# Fitting a minibinder to a DinB-like domain

A surface that mixes charged, polar and nonpolar groups poses a double problem for a binder. It must cover the hydrocarbon, and it must compensate the polar groups it pulls away from water. The target here, a DinB-like domain-containing protein from Paenibacillaceae, spreads such a mixture across helices and loops. All structures and binding outcomes below come from computation, not experiment.

Target sequence: MSEITLRSIHDFRATYALIQQAIEDLTEGQLVWKPAVDKWSIKEVAAHLVDASLVHSIRIRKIVAEGSAQLPPFLLYDQDAWVADSRANETSIAEILSAFQAILYYNALFYERLTEADWSKKGLNGEKEVTISDLFQGFINHVNIHVRQIDRNKAAWSVK

Starting minibinder, 64 residues: QYTEYVTPLAVVFFYAEQNTAYIYFEEGVTKEEQEKFVKGIREYFKEKGYPNIKVFTPEDFNIR

This is the structural model for those sequences.
């Protein structure tokens, strides 16, 4: 026993349900409400999770497919700029969630076919080496953090 | 699997078997405060028997 791999693809797939349940039964007014001018609405948080899933997909695929000779650098993006451009508050929450689910499904298929060696393959964030396993667990943690953010928005709405 | 620490500055997910911590800062935490917190996390886990813990922050994944 030498390598410990976080391979709960079930937990990865279940991130959709975490978001869907956090948003279930919210009114349009709750979904578009921004707690402050510089804070995201719930729709904007959801749109961010779609954006992050797209970038995640590119990172993991480049690492596994292209990384044998040199460690691939991360694709970087300006997440605030992407959310602002998305016009998430003018988009159906059902469509945003559908996009998240589709990208999640495609990424889950990728993870399901990885060999044991693939999980240790690395990319670079600047000089920091990041494995596929690190990215996998990071994705799940990131969704959980944003569910907490959604819950805080719901609580703030209820007392505004 | 993991231990969760909820603090005023951050939520920390600690994975003992991977010798790894993921740190997610609350809004408004400055980069200077983040760096101090990470340093404190390394010292805390060093004292708990986990020297050289691998630490990830949102910046390490270019995420918020």
């Amino acid at each position: 026993m030498s390598e410990i791999t976080l391979r709960s693809i079930h937990d990865f797939r279940a991130t959709y349900a975490l978001i869907q349940q956090a948003i279930e039964d919210l009114t349009e007014g709750q979904l578009v409400w921004k707690p402050a001018v510089d804070k995201w609405s719930i729709k904007e948080v959801a749109a961010h999770l779609v954006d992050a899933s797209l970038v995640h997909s590119i990172r993991i695929r480049k690492i596994v497919a292209e990384g044998s000779a040199q460690l691939p650098p991360f694709l970087l993006y300006d997440q605030d700029a992407w959310v602002a451009d998305s016009r998430a508050n003018e988009t159906s929450i059902a469509e945003i969630l559908s996009a998240f689910q589709a990208i999640l499904y495609y990424n889950a298929l990728f993870y399901e076919r990885l060999t044991e060696a693939d999980w240790s393959k690395k990319g670079l964030n600047g000089e920091k080496e990041v494995t596929i396993s690190d990215l996998f667990q990071g994705f799940i943690n990131h969704v959980n953090i944003h569910v907490r953010q959604i819950d805080r928005n719901k609580a703030a709405w209820s007392v505004k | 699997q993991y231990t969760e620490y909820v603090t005023p500055l951050a939520v920390v997910f600690f994975y003992a078997e991977q010798n790894t911590a993921y740190i997610y800062f609350e809004e408004g935490v400055t980069k200077e405060e983040q760096e101090k917190f990470v340093k404190g996390i390394r010292e805390y886990f060093k004292e708990k028997g986990y020297p050289n813990i691998k630490v990830f922050t949102p910046e390490d994944f270019n995420i918020r």

In the starting model, the binder's strands lay aromatic side chains against the helical stretch around target Gln137, Asn141 and Ile145, while its C-terminal tail reaches toward target Arg59, Gln79 and His142. Each round makes replacements in the template, the best design so far.

## Round 1: Q18I, F56S, D60S, R64W

This set, compared with the template, is predicted to reduce affinity for the target. In the template, binder Arg64 rests against target Trp40 and pairs with Asp80, while binder Asp60 pairs with target Lys128. Neither salt bridge can survive these replacements, but the variant cannot be placed reliably and the loss cannot be assigned to one position. The template stays.

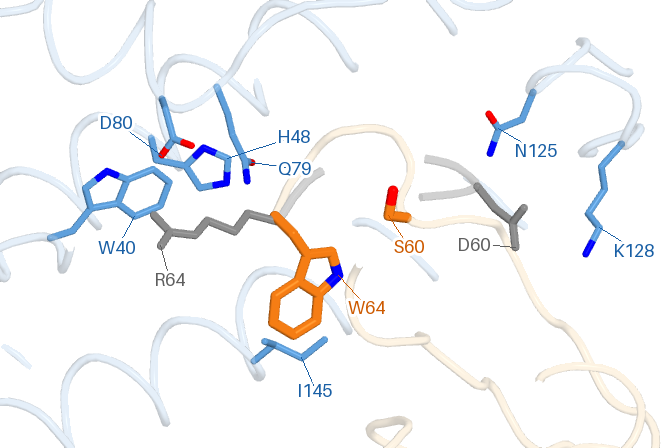
R64W and D60S, with old side chains gray, new ones orange, and target residues including Trp40, Asp80 and Lys128 blue. Here and below, any dashes link polar atoms that lie close in one sampled model; the text counts only contacts that most of the models share.

## Round 2: E4Q, F56L, D60A, R64V

With these replacements, the binder is expected to bind less strongly. Binder Glu4, Asp60 and Arg64 form salt bridges with target Arg148, Lys128 and Asp80, respectively, and all become neutral. Lost charge pairing is a plausible cause, although the new contacts are uncertain. The set is dropped.

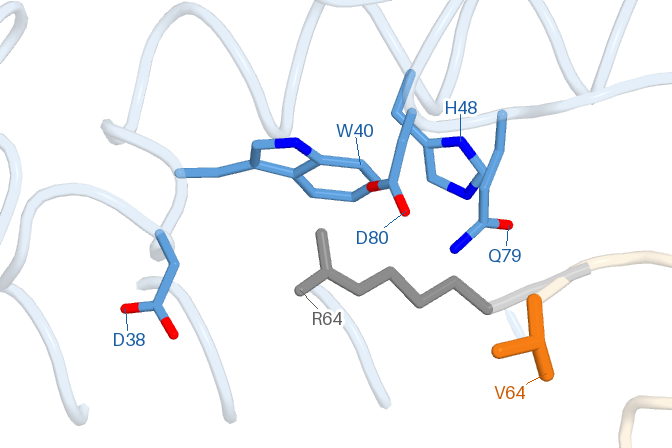
R64V beside target Trp40, Gln79 and Asp80.

## Round 3: F56Y

Within the binder, the F56Y change decreases predicted affinity. Binder Phe56, on the fourth strand, lies against target Lys128, Val130 and Asp134. Tyrosine adds only a hydroxyl, yet no dependable arrangement emerges, suggesting that the site lacks room or a hydrogen-bond partner for that group. Phenylalanine stays.

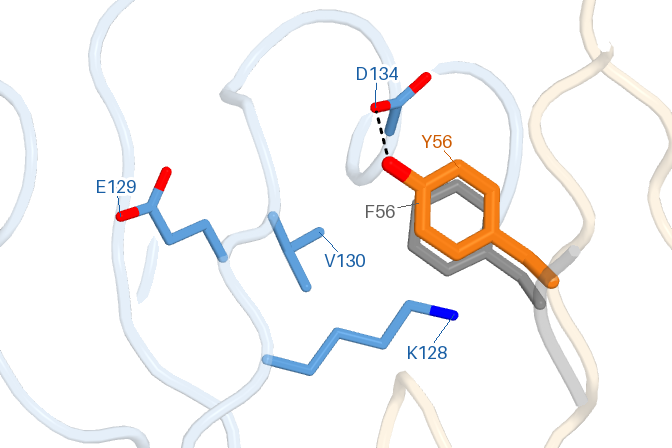
F56Y beside target Lys128, Val130 and Asp134.

## Round 4: F13H, E17Y, E59Q, F61N

Relative to the template, this combination is predicted to lower affinity. Binder Phe13 covers target Asn141 and Ile145, and binder Phe61 meets target Val130, Asp134 and Leu135. More polar side chains probably serve these partly nonpolar patches poorly, though the variant's position is unresolved. Nothing carries forward.

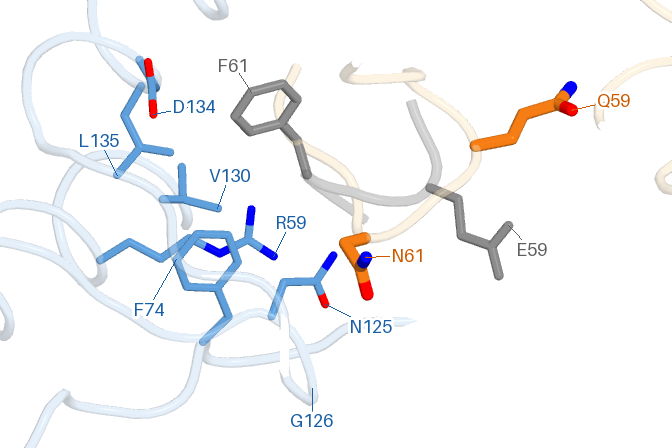
F61N and E59Q overlaid on the template's pose, with target Arg59, Asn125 and Val130.

## Round 5: E4K, Q18H, D60A, F61Q

Edited in this way, the binder is expected to hold the target less tightly. Lysine at binder position 4 would face target Arg148 with a like charge, alanine cannot pair with target Lys128, and glutamine removes a hydrophobic ring from the tail. Any of these could contribute, and no trustworthy complex is available to separate them. The template stands.

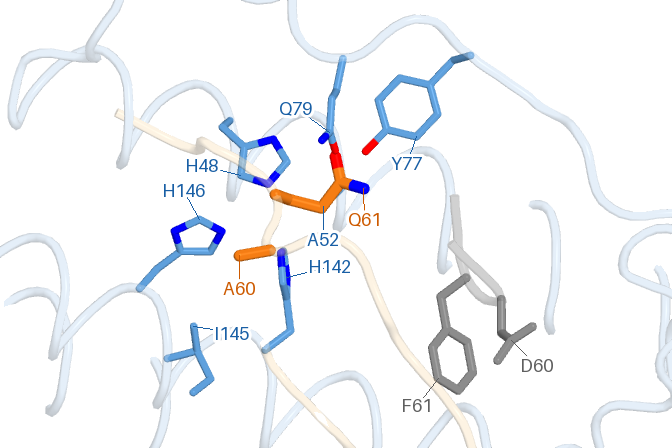
F61Q and D60A superimposed on the template's pose, with target Tyr77, Gln79 and His142.

## Round 6: V6E

The V6E change leaves predicted affinity about the same. On the first strand, binder Val6 only grazes target Arg148, whereas glutamate forms a salt bridge with it. Binder Tyr15 also gains contact with target Asn141. The new ion pair may add little because binder Glu4 already engages that arginine. Valine is retained.

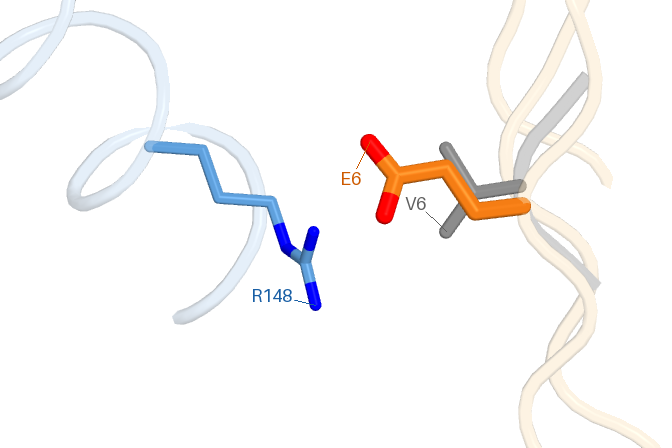
V6E beside target Arg148.

## Round 7: Y15F

Y15F, compared with the template, is predicted to roughly preserve affinity. Binder Tyr15, on the second strand, touches target Leu6 and Gln137 and hydrogen-bonds to Gln137 and Asn141. Phenylalanine keeps only the packing against Gln137. The hydrogen bonds may do little more than repay the cost of shedding water. The template keeps tyrosine.

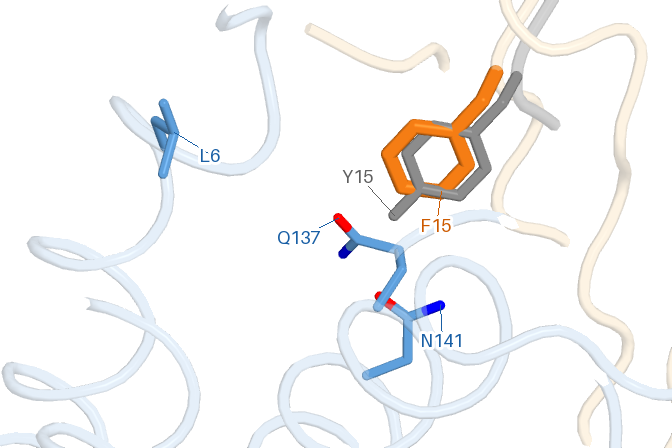
Y15F beside target Leu6, Gln137 and Asn141.

## Round 8: E4K, Y15F, E26Q, F56Y

If the binder takes these replacements, it is expected to bind less strongly. F56Y is unfavorable alone and may suffice to explain this, while E4K reverses the charge facing target Arg148. Binder Glu26 has only a marginal contact with target Arg152 to lose. The variant finds no clear seat and is set aside.

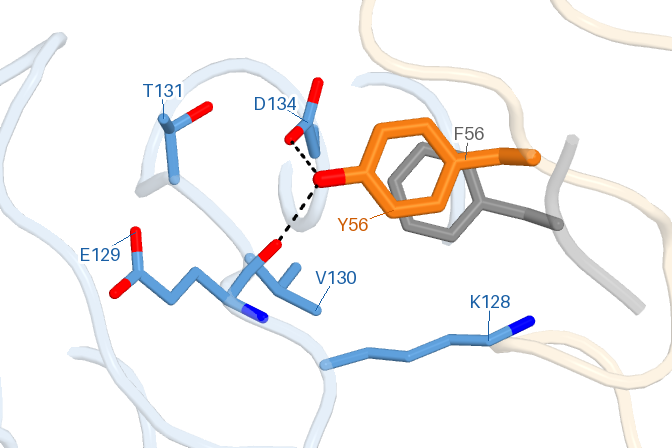
F56Y with target Lys128, Val130, Thr131 and Asp134.

## Round 9: D60H

Within the binder's tail, the D60H change decreases computed affinity. Binder Asp60 lies against target Lys128, forms a salt bridge with it, and makes a backbone hydrogen bond to target Asn125. The histidine variant has no reliable geometry, but a larger, mostly neutral ring presumably cannot stand in for the short carboxylate. Aspartate stays.

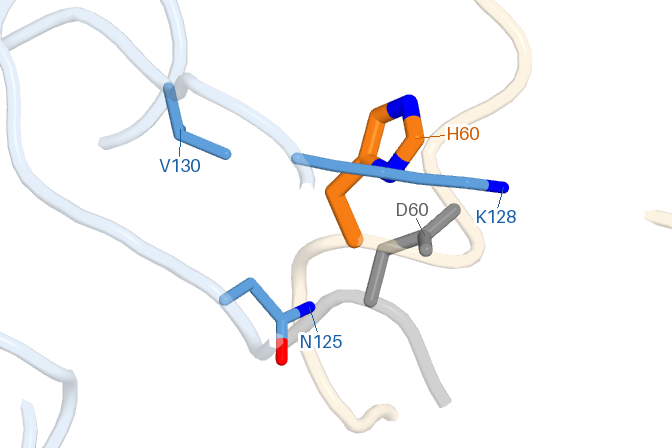
D60H beside target Asn125, Lys128 and Val130.

## Round 10: D60W, N62K, I63L, R64N

These tail replacements are predicted to reduce affinity relative to the template. Binder Asn62 hydrogen-bonds to target Arg59 and the backbone of Tyr77, so lysine would bring positive charge near an arginine. The charges at binder positions 60 and 64 also disappear. The complex is uncertain, and the effect of I63L cannot be read separately. None is kept.

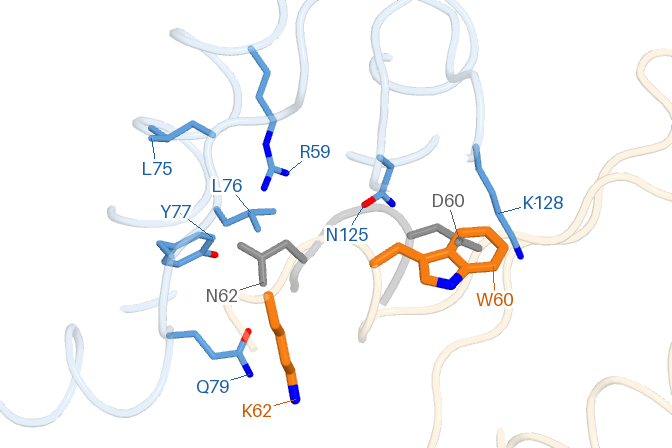
D60W and N62K with target Arg59, Tyr77 and Lys128.

## Round 11: F56S

With F56S, the binder is expected to bind more weakly. Serine is probably too small and polar to reproduce the ring's packing against target Lys128, Val130 and Asp134, and the variant does not settle convincingly. Together with round 3, this suggests that both bulk and nonpolar character matter. Phenylalanine remains.

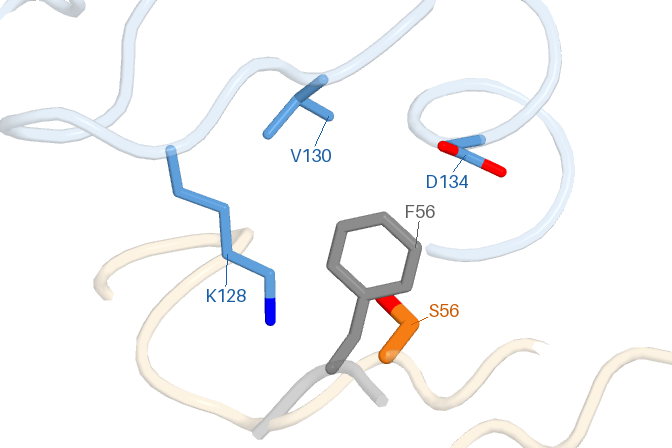
F56S beside target Lys128, Val130 and Asp134.

## Round 12: F13I, E17Y, Q18A, Y22N

Together, these changes decrease predicted affinity. Binder Tyr22, on the third strand, covers target Gln137 and Gly138 and hydrogen-bonds to the backbone of Asp134. Asparagine lacks that reach, and F13I removes another ring. A thinner aromatic face may explain the loss, though the new contacts remain unknown. The template is unchanged.

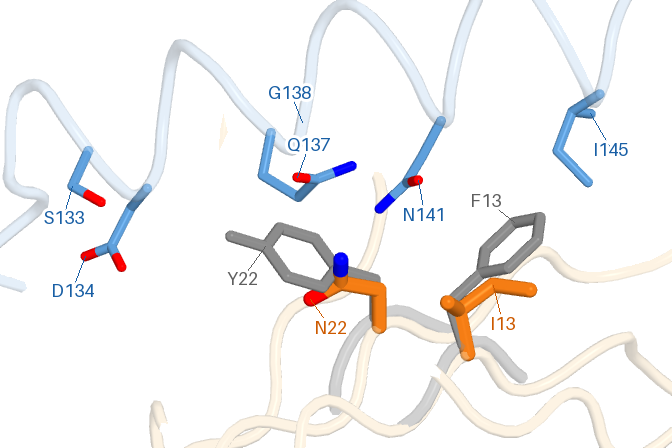
Y22N and F13I overlaid on the template's pose, with target Asp134, Gly138 and Ile145.

## Round 13: Y22S, Y24W, E27T, N62F

Against the template, this group is predicted to reduce affinity. It removes the ring of binder Tyr22, enlarges the ring facing target Asn141 and Ile145, and neutralizes the partner of target Lys39. Phenylalanine also cannot make the side-chain hydrogen bonds of binder Asn62. Without a credible placement, the cause stays open, and the group is discarded.

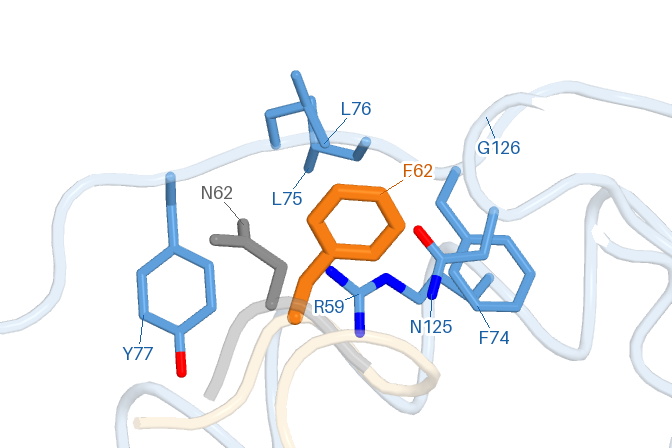
N62F beside target Arg59, Leu76 and Tyr77.

## Round 14: Q18N, N52D, F61L, I63F

With these replacements, the binder is expected to bind far more strongly. Binder Asn18 trades glutamine's contact with target Leu6 for a hydrogen bond to Gln137. Binder Leu61 keeps the backbone bond to target Arg59 and the contact with Val130, but gives up Asp134 and Leu135. Binder Phe63 touches target Gly138 as well as His142, while position 52 makes no lasting contact before or after.

Elsewhere, binder Tyr2 and Phe13 gain contacts with target Asn144, and a hydrogen bond to target Gln137 passes from binder Tyr15 to Tyr22. The gain may reflect a broad resettling of the interface, so no single replacement earns the credit. This variant becomes the template.

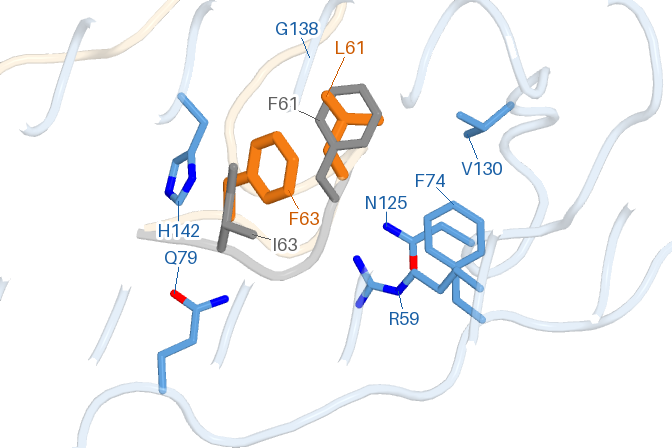
F61L and I63F with target Arg59, Val130, Gly138 and His142.

## Round 15: N18H, E27K, V55P, D60E

These changes greatly decrease predicted affinity. Proline lacks an amide hydrogen and may distort the strand where binder Val55 makes a backbone hydrogen bond to target Lys128. E27K forfeits the salt bridge to target Lys39, although it also removes a like charge near Asp38. The other replacements reshape the partners of target Gln137 and Lys128. No firm structure distinguishes these effects, and the template stays.

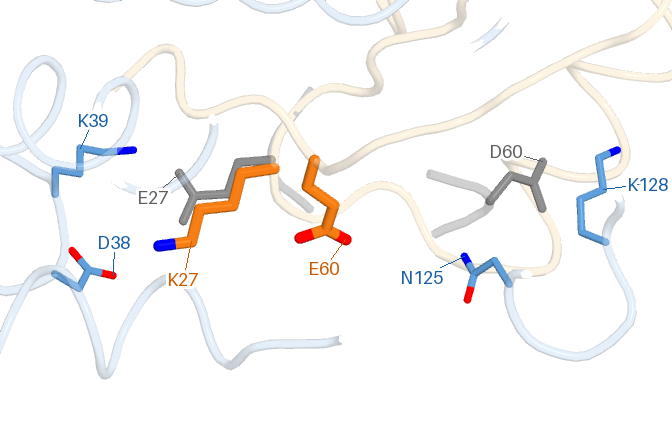
D60E and E27K superimposed on the template's pose, with target Asp38, Lys39 and Lys128.

## Round 16: F63L

F63L, compared with the template, is predicted to enhance affinity. Leucine keeps the tail's contact with target His142 but loses that with Gly138. Binder Glu17 gains contact with target Leu6, and binder Tyr22 loses its hydrogen bond to target Gln137. The smaller side chain may fit more easily, but the contacts alone do not explain the gain. Leu63 enters the template.

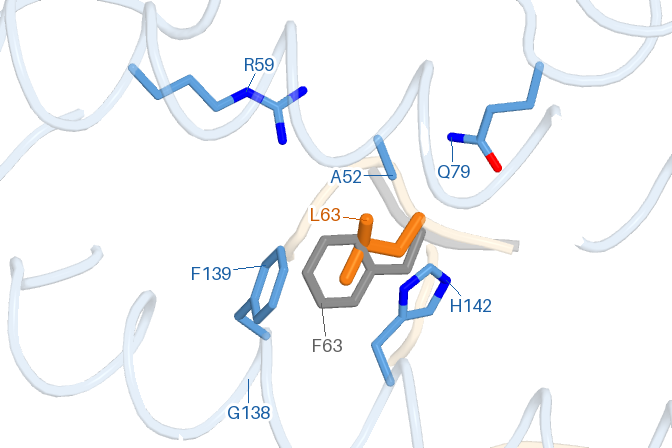
F63L beside target Gly138, Phe139 and His142.

## Round 17: Y15Q, F56K, N62I, R64H

So edited, the binder is expected to bind far less strongly. It loses the rings of Tyr15 and Phe56, the amide facing target Arg59, and the arginine paired with target Asp80. Earlier single replacements make position 56 a likely contributor, but the variant's placement is doubtful and the others may share the cost. The template is kept.

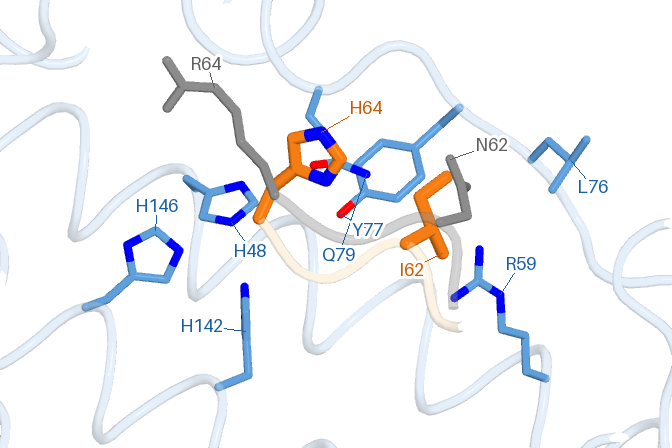
R64H and N62I overlaid on the template's pose, with target Arg59, Gln79 and His146.

## Round 18: F13S, Y22S, L63S, R64Y

Within the binder, these changes sharply decrease computed affinity. The serines remove side chains that cover the target from Gln137 to Ile145, and tyrosine cannot form a salt bridge with target Asp80. Lost packing and charge pairing probably combine, although no definite complex emerges. These replacements are dropped.

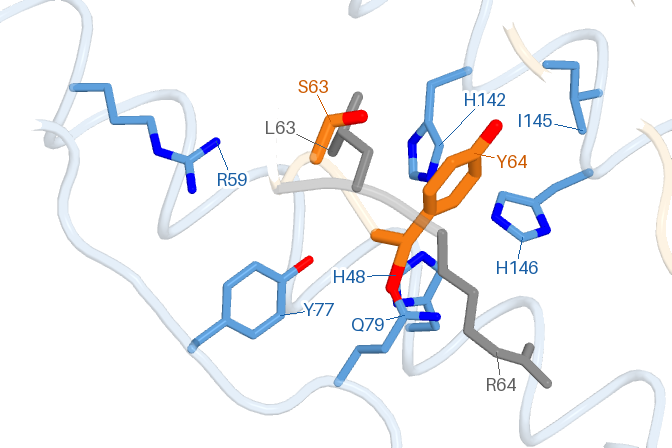
R64Y and L63S with target Gln79, His142 and His146.

## The resulting design

The best design is the template from round 16. It differs from the start by Q18N, N52D, F61L and I63L, and is predicted to bind far more strongly, with a confidently modelled interface.

Final sequence: QYTEYVTPLAVVFFYAENNTAYIYFEEGVTKEEQEKFVKGIREYFKEKGYPDIKVFTPEDLNLR

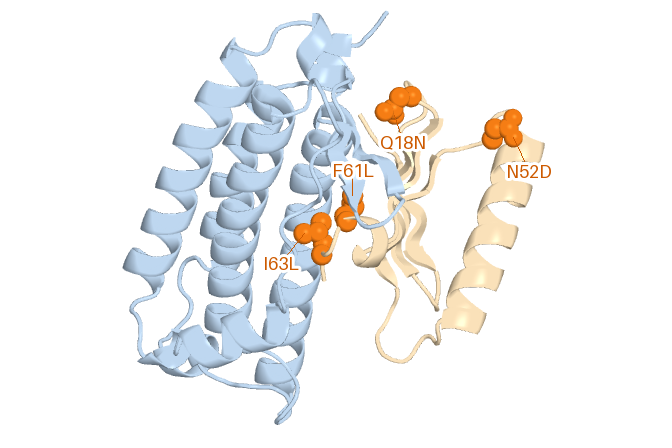
The whole final complex, with the target pale blue, the binder pale orange, and side chains that differ from the start as orange spheres.

## What this target wants from a binder

The predictions favor an aromatic face, binder Phe13, Tyr22 and Tyr24, across the target's helical surface from Asp134 to Ile145, although these positions change only in groups. The evidence is firmer for binder Phe56 against target Val130, where both tyrosine and serine fall short, and for binder Asp60 beside target Lys128, where histidine does. The hydroxyl of binder Tyr15 appears dispensable, and an extra acid at position 6 brings no clear benefit.

The favored tail has leucines at binder positions 61 and 63, against target Val130 and His142, though only the preference for leucine over phenylalanine at 63 is isolated. It keeps binder Asn62 for hydrogen bonds to target Arg59 and Tyr77, and binder Arg64 for target Trp40 and Asp80. Elsewhere, binder Asn18 bonds to target Gln137, and binder Glu4 and Glu27 pair with target Arg148 and Lys39.

The predictions disfavor designs that exchange the packing residues for small polar ones, neutralize or reverse the paired charges, or put proline in the fourth strand, with the caution that most of these changes are seen only in combination.